# Reading a minibinder's interface with a DUF695 protein

The surface this minibinder covers on its target, a DUF695 domain-containing protein, spans a greasy N-terminal helix, several strands, and loops rich in aromatic and charged side chains.

Target sequence: MSFWRALFGRSEPAQPDLDALFGLPSASVTLRAAAGFTPTGTGSVAFRPTEGAAFADLERDVTELLDADGGTPVEQVTDDYGYTWLVVRAADPARGPDGSADPDITGLVTDLHAVNSTLEANGYGPSLLCSLVGFTDGTRSLGLVYLYKRGTFYPFAPVGDGGRRDNALELQAEAAIGRDLPLEEDRSRWFPVYGAPGL

Starting binder, 87 residues: GKKRKILKKYLKKPLKKYGISEKVLLFLDDPEFRKDLVKIAKKMMGDDSDDEYDDDEEDDIMLDGAKENEKKFMHKLSMLAYLYAQQ

Predicted structure:
């Protein structure tokens, strides 16, 4: 058992529960009603290579896997901090599949689930960090971050160019969506993800 | 040692500024975490060497990285801590 697991608390062993992602459409309805936030139509998966593997080779293998295994379209972006993001977009970020005003959150979440499931099934689970779906009210940004290994969500609201976060908005979102999503109760695990695609 | 306390004290303000838990400071006591963070700080400053360092030198390198680019250093620190907390 690692010292760090004991330091950050040990309740029940956390386990991935990718089906929790399917609570996001319900959470989207709640966020619109409670605070006027709507999906941006972009989601992303943070992916870190396993130690010892060449980064370029692993990135290529992941891309080939996702392309071959059903063709979920993803864009791969490496941030300045060395983390790779797999970016997934709704087919029409301005409108849903039935001509509604919102992006197709259900389709986006289905694609995010498929990306995570494919990587997990092919042994890349240890490299999965989190998934994120972005929301906006036209002025502010809010992400709902799924912690892969814990199976929980937390809100993240970056401000401006990133480097500050709106804790009041995050707590407001947490209070609103607690019946939609399994929430991360340990606030020390609400890691900032400045620069994450979808925000 | 002595420089570790200086490093931890220096980082408290940036941790609060960027919304990072102060529990992250405890990772600075783990030799493996320190080696990873030293490597990150060196890369930020353009140094790819594989040199070995004593504890005070490690603390100086990490402090220099934080001063070189506070936002980038603190983000990398937080994500490294996140990675270690998941193991």
């Amino acid at each position: 058992m690692s010292f760090w697991r004991a330091l950050f608390g040990r309740s029940e062993p956390a386990q991935p529960d990718l089906d929790a992602l399917f609570g996001l459409p319900s959470a989207s309805v709640t966020l619109r009603a409670a605070a006027g936030f709507t999906p941006t139509g972009t989601g992303s998966v943070a992916f870190r290579p396993t130690e010892g593997a060449a980064f370029a080779d692993l990135e290529r293998d992941v891309t080939e896997l996702l392309d071959a295994d059903g063709g979920t379209p993803v864009e791969q972006v490496t941030d300045d901090y060395g983390y790779t993001w797999l970016v997934v977009r709704a087919a029409d970020p301005a409108r849903g599949p039935d001509g509604s005003a919102d992006p197709d959150i259900t389709g986006l979440v289905t694609d995010l689930h498929a990306v995570n499931s494919t990587l997990e099934a092919n042994g890349y689970g240890p490299s999965l960090l989190c998934s994120l779906v972005g929301f906006t009210d036209g002025t502010r940004s809010l992400g709902l971050v799924y912690l892969y290994k814990r199976g929980t969500f937390y809100p993240f609201a970056p401000v401006g160019d990133g480097g500050r976060r709106d804790n009041a908005l995050e707590l407001q979102a947490e209070a609103a969506i607690g019946r939609d999503l399994p929430l991360e109760e340990d606030r020390s695990r609400w890691f900032p993800v400045y620069g994450a695609p979808g925000l | 040692g002595k420089k570790r306390k200086i490093l931890k004290k220096y980082l408290k303000k940036p941790l609060k500024k960027y919304g990072i838990s102060e529990k992250v400071l405890l990772f600075l006591d783990d030799p493996e975490f320190r080696k990873d963070l030293v490597k990150i700080a060196k890369k930020m400053m353009g140094d790819d060497s594989d040199d070995e360092y004593d504890d005070d030198e490690e603390d100086d390198i990490m402090l220099d990285g934080a001063k070189e680019n506070e936002k980038k250093f603190m983000h990398k620190l937080s994500m490294l801590a996140y990675l270690y907390a998941q193991q």

All structures and outcomes here are computed, not measured, and real binding may differ. Each mutant is made from the incumbent, the best design so far, and compared with it.

## 1. Leucine 83 to glutamate

Leu83, in binder helix 5, only grazes target Leu129. Suppose glutamate replaces it: is that an upgrade?

Result: Yes, a large predicted upgrade, and this mutant becomes the incumbent. Glu83 forms a salt bridge with target Arg48 and a hydrogen bond to target Tyr83, probably satisfying polar partners that leucine cannot.

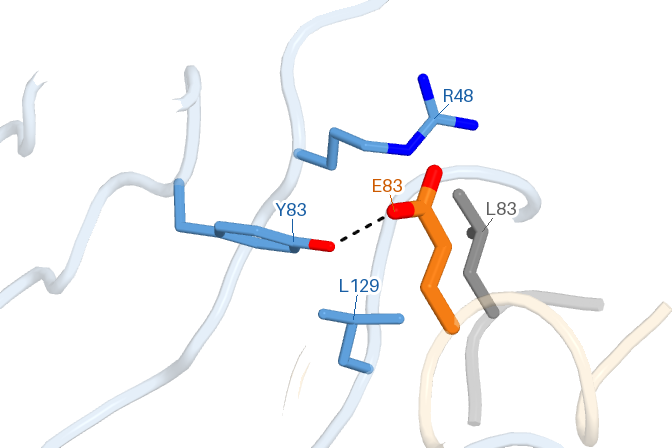
Leucine 83 (gray) to glutamate (orange), with target Arg48, Tyr83 and Leu129 in blue. Only one of the repeated predictions is pictured each time, with dashes for its possible hydrogen bonds; the discussion ignores those that don't recur across predictions.

## 2. Lysine 23 to glutamate

Lys23, in binder helix 2, rests against target Phe8 and hydrogen-bonds to target Ser188. Could glutamate cost some grip?

Result: Yes, the predicted grip loosens. Glu23 still touches Phe8 but loses Ser188, and nearby target Asp186 may repel it.

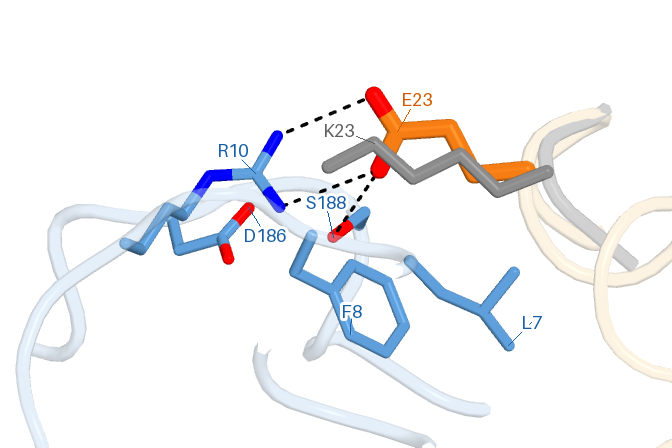
Lysine 23 to glutamate, with target Phe8, Asp186 and Ser188.

## 3. Alanine 81 to tyrosine

Ala81, in binder helix 5, sits against target Phe191. Can you say whether tyrosine raises binding?

Result: It doesn't; predicted binding falls sharply. The tyrosine adds contacts with target Phe8 and the Ser188 backbone, which leaves the loss unexplained. The ring may crowd a snug site.

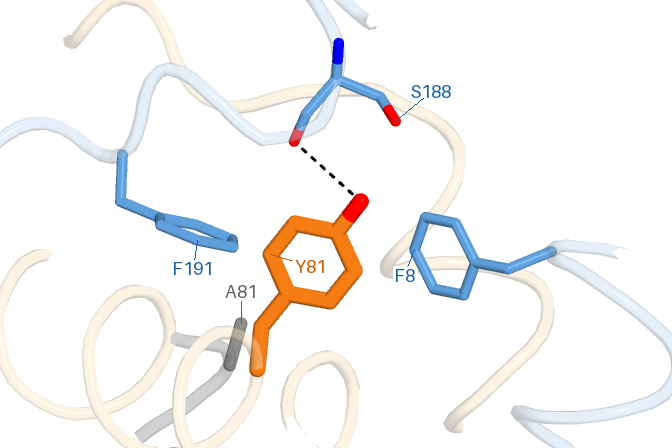
Alanine 81 to tyrosine, with target Phe8, Ser188 and Phe191.

## 4. Isoleucine 40 to phenylalanine, glutamine 86 to aspartate

Ile40, in binder helix 3, touches target Tyr81. Gln86, in helix 5, contacts target Lys149 and hydrogen-bonds to the target's Leu129 backbone. Would swapping both be an upgrade?

Result: Yes, a predicted upgrade, and both mutations carry forward. Phe40 still meets Tyr81, while Asp86 keeps Lys149 but loses the Leu129 bond. Aromatic packing or charge attraction could be responsible; this mutant cannot separate them.

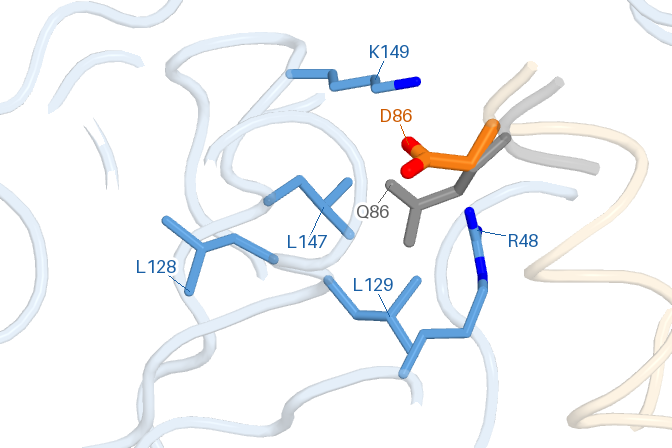
Glutamine 86 to aspartate, with target Arg48, Leu129 and Lys149.

## 5. Glutamine 87 to tryptophan

The binder's terminal Gln87 merely brushes target Arg5 and Lys149. Could tryptophan weaken the hold?

Result: Yes, the modelled hold weakens. Trp87 lies against target Trp4, Arg150, Arg189 and Phe191, so the contacts offer no clear reason. Touching more of the target need not help.

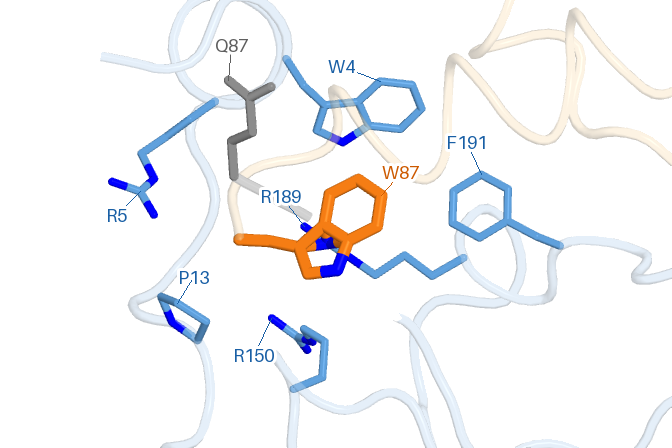
Glutamine 87 to tryptophan, the old binder overlaid on the new pose, with target Trp4, Arg150, Arg189 and Phe191.

## 6. Aspartate 86 to glutamine

Binder Asp86 leans on target Lys149 and hydrogen-bonds to it through its own backbone. Does restoring glutamine raise binding?

Result: It doesn't; predicted binding is flat, and Asp86 stays. Glutamine regains the bond to target Leu129 without benefit. This suggests that Phe40 supplies most of mutant 4's gain.

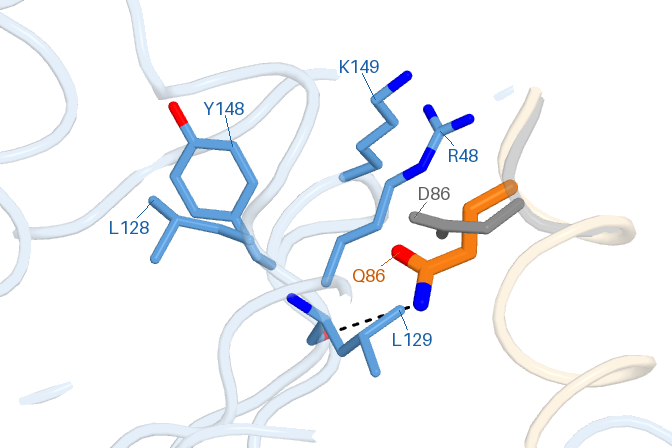
Aspartate 86 to glutamine, with target Leu129 and Lys149.

## 7. Lysine 76 to leucine

Lys76, in binder helix 5, lies along target Tyr81 and hydrogen-bonds to its backbone. Suppose leucine takes over: is that an upgrade?

Result: No, a predicted downgrade. Leucine preserves the packing but loses the bond, so this position may prefer a side chain with a polar tip.

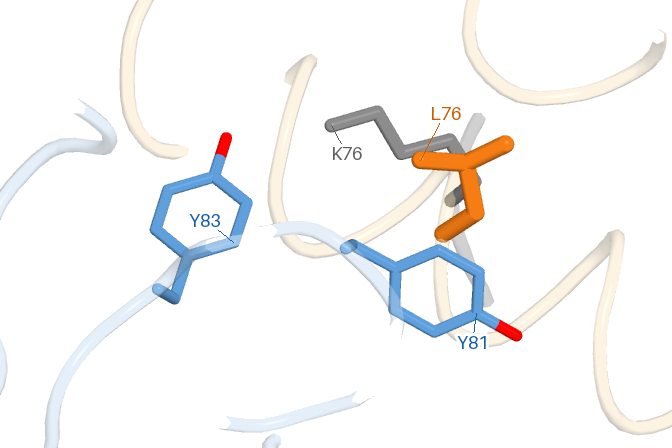
Lysine 76 to leucine, with target Tyr81 and Tyr83.

## 8. Phenylalanine 40 to lysine, glutamate 83 to glutamine

Binder Phe40 touches target Tyr81, and binder Glu83 engages target Arg48 and Tyr83. Could these mutations cost some grip?

Result: Yes, the predicted grip loosens greatly, and the binder can no longer be placed reliably. Removing an aromatic ring and removing the salt bridge's negative charge are both plausible causes.

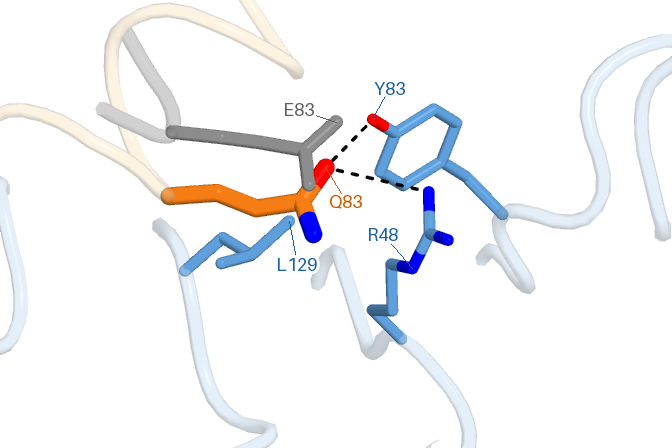
Glutamate 83 to glutamine, with target Arg48, Tyr83 and Leu129.

## 9. Phenylalanine 27 to isoleucine, lysine 72 to aspartate

Phe27, in binder helix 2, nestles against target Trp4 and Phe8, while Lys72, in helix 5, touches target Tyr81. Do the two mutations raise binding?

Result: They don't; they lower predicted binding. Ile27 makes no lasting contact, whereas Asp72 keeps Tyr81 and adds a hydrogen bond to it. Either mutation could be at fault.

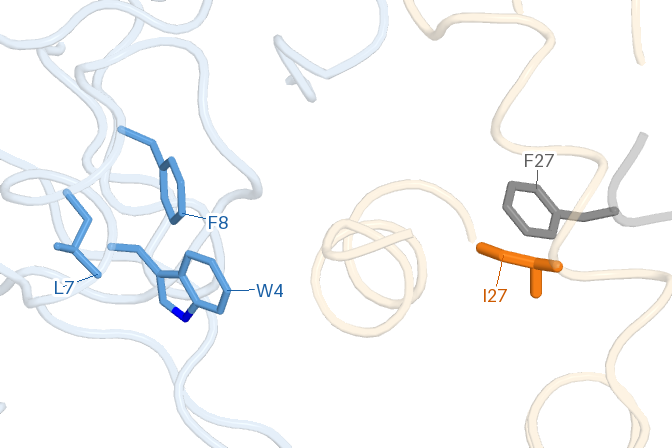
Phenylalanine 27 to isoleucine, with target Trp4, Leu7 and Phe8.

## 10. Serine 78 to lysine

Ser78, in binder helix 5, lightly touches target Phe191 and Pro192. Would lysine be an upgrade?

Result: No, a severe predicted downgrade, with no dependable bound arrangement. A long, charged side chain probably fits poorly against this nonpolar patch.

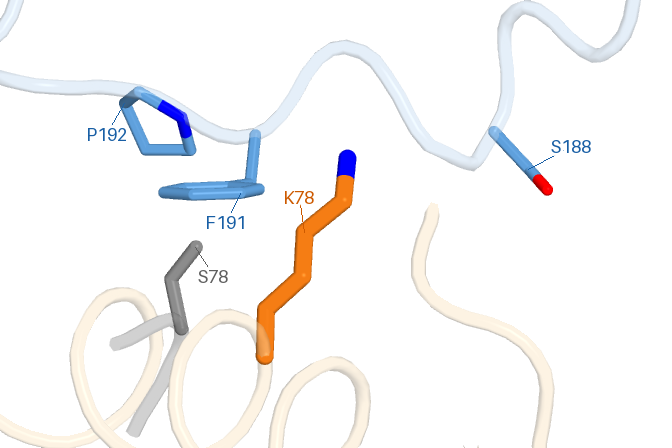
Serine 78 to lysine, with target Ser188, Phe191 and Pro192.

## 11. Tyrosine 82 to leucine

Tyr82, in binder helix 5, sits among target Leu129, Cys130, Leu147 and Phe191, hydrogen-bonding to the Leu129 backbone. Could leucine cost some grip?

Result: No, the predicted grip tightens, making this the incumbent. Leu82 gives up the bond and Cys130 but keeps the other packing, and binder His75 gains hydrogen bonds to target Tyr81 and Gly162. The greasy pocket may suit a smaller, wholly nonpolar residue.

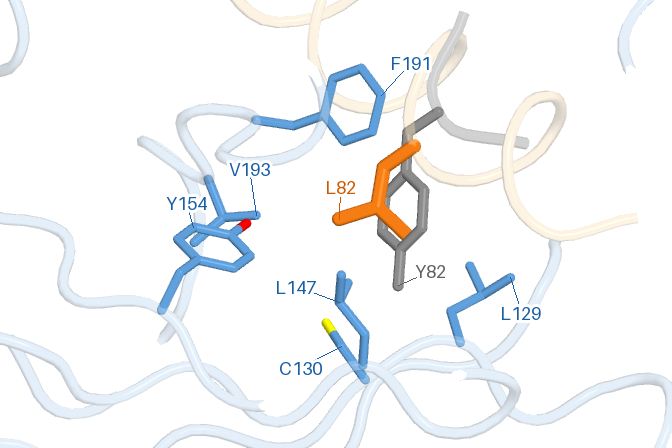
Tyrosine 82 to leucine, with target Leu129, Cys130, Leu147 and Phe191.

## 12. Glycine 19 to glutamine, phenylalanine 27 to tryptophan

Gly19, in a binder loop, makes a backbone hydrogen bond to target Arg165, and binder Phe27 meets target Trp4 and Phe8. Can you say whether this pair raises binding?

Result: It doesn't; predicted binding drops steeply. Gln19 adds bonds to target Arg165 and Asn167, while Trp27 trades its partners for target Phe191. Losing glycine's flexibility or adding tryptophan's bulk may shift this region unfavorably.

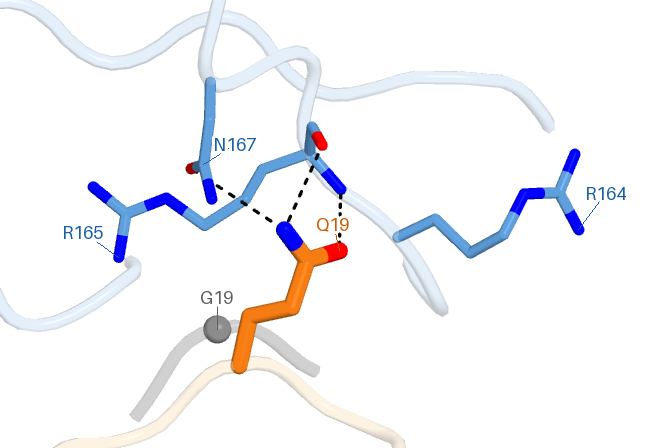
Glycine 19 to glutamine, with target Arg164, Arg165 and Asn167.

## 13. Phenylalanine 27 to tyrosine

Suppose binder Phe27, beside target Trp4 and Phe8, gains a hydroxyl to become tyrosine. Is that an upgrade?

Result: No, the prediction is more of a wash, and the incumbent stays. Tyr27 only skims target Phe191, so the original ring contacts appear dispensable.

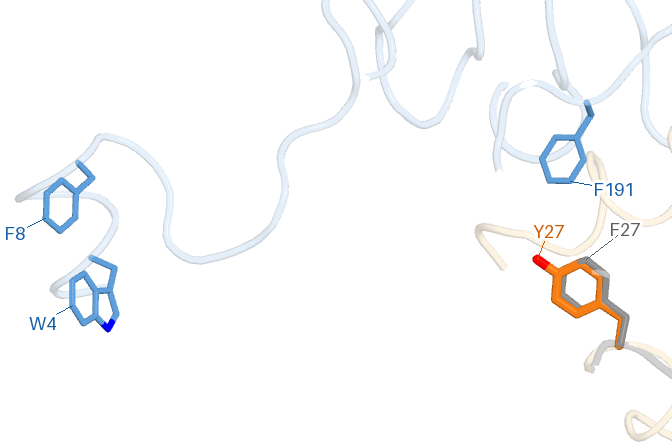
Phenylalanine 27 to tyrosine, with target Trp4, Phe8 and Phe191.

## 14. Tyrosine 18 to phenylalanine

Tyr18, in binder helix 1, touches target Gly163 and Tyr194, its backbone hydrogen-bonding to the latter. Could phenylalanine loosen the grip?

Result: No, the expected grip stays as before, and so does the incumbent. All those contacts persist, suggesting that the hydroxyl contributes little.

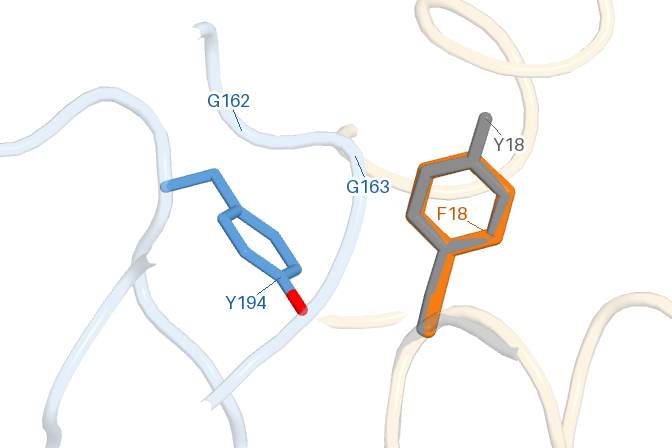
Tyrosine 18 to phenylalanine, with target Gly163 and Tyr194.

## 15. Serine 78 to asparagine

Binder Ser78 now rests on target Pro192 and hydrogen-bonds to its backbone. Does asparagine raise binding?

Result: It doesn't; computed binding is level, and serine stays. Asn78 keeps the bond and reaches target Phe191, though binder His75 loses hydrogen bonds. A compact, neutral residue seems to fit where lysine does not.

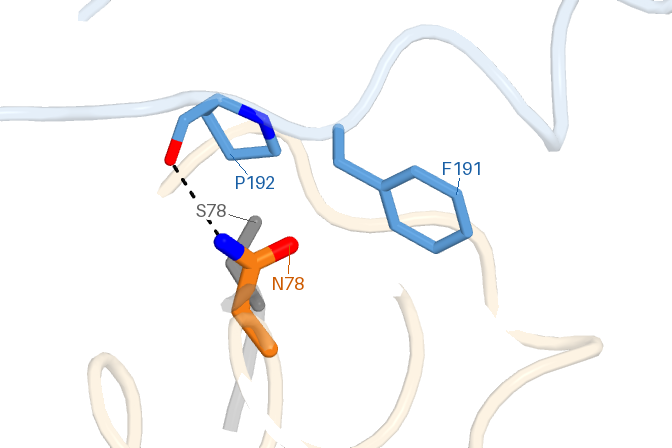
Serine 78 to asparagine, with target Phe191 and Pro192.

## 16. Histidine 75 to tryptophan, lysine 76 to tyrosine

In binder helix 5, His75 contacts target Tyr81, Gly162 and Tyr194, and Lys76 bonds to the target's Tyr81 backbone. Would replacing both be an upgrade?

Result: No, a predicted wash, and neither is kept. Both positions lose their hydrogen bonds to Tyr81, but Trp75 reaches target Gly195, and Tyr76 touches target Tyr83 and bonds to target Arg48. Gains and losses may cancel.

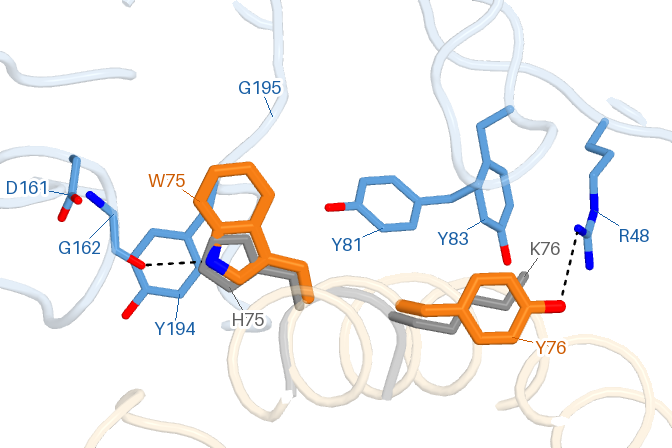
Histidine 75 to tryptophan and lysine 76 to tyrosine, with target Arg48, Tyr81, Tyr83, Gly162 and Tyr194.

## What this target wants

The best design is mutant 11, predicted to bind far better than the start, with a confidently modelled interface. It carries Phe40, Leu82, Glu83 and Asp86.

Final sequence: GKKRKILKKYLKKPLKKYGISEKVLLFLDDPEFRKDLVKFAKKMMGDDSDDEYDDDEEDDIMLDGAKENEKKFMHKLSMLALEYADQ

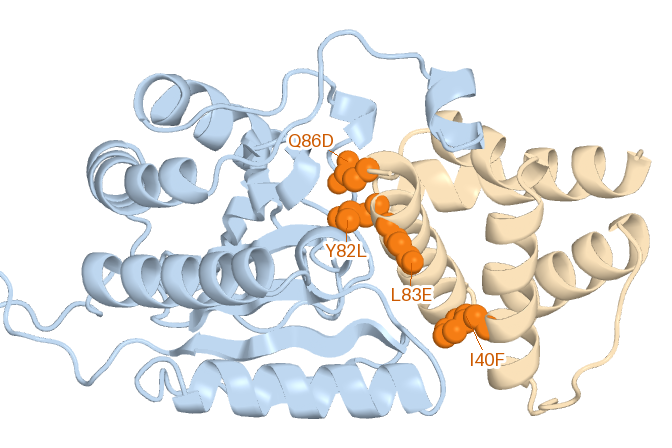
The final complex, target pale blue and binder pale orange, with side chains that differ from the start as orange spheres.

Binder helix 5 carries much of the interface. The predictions favor glutamate at 83, facing target Arg48 and Tyr83, and leucine at 82, among target Leu129, Leu147 and Phe191. Around target Tyr81, they appear to favor an aromatic ring at binder position 40 and a hydrogen-bonding side chain at 76. Binder positions 18 and 27 accept phenylalanine or tyrosine, and 86 accepts aspartate or glutamine.

Beside target Phe191, the predictions favor compact binder residues: alanine at 81 and serine or asparagine at 78. They argue against tyrosine at 81, lysine at 78, glutamate at 23, leucine at 76 and tryptophan at 87.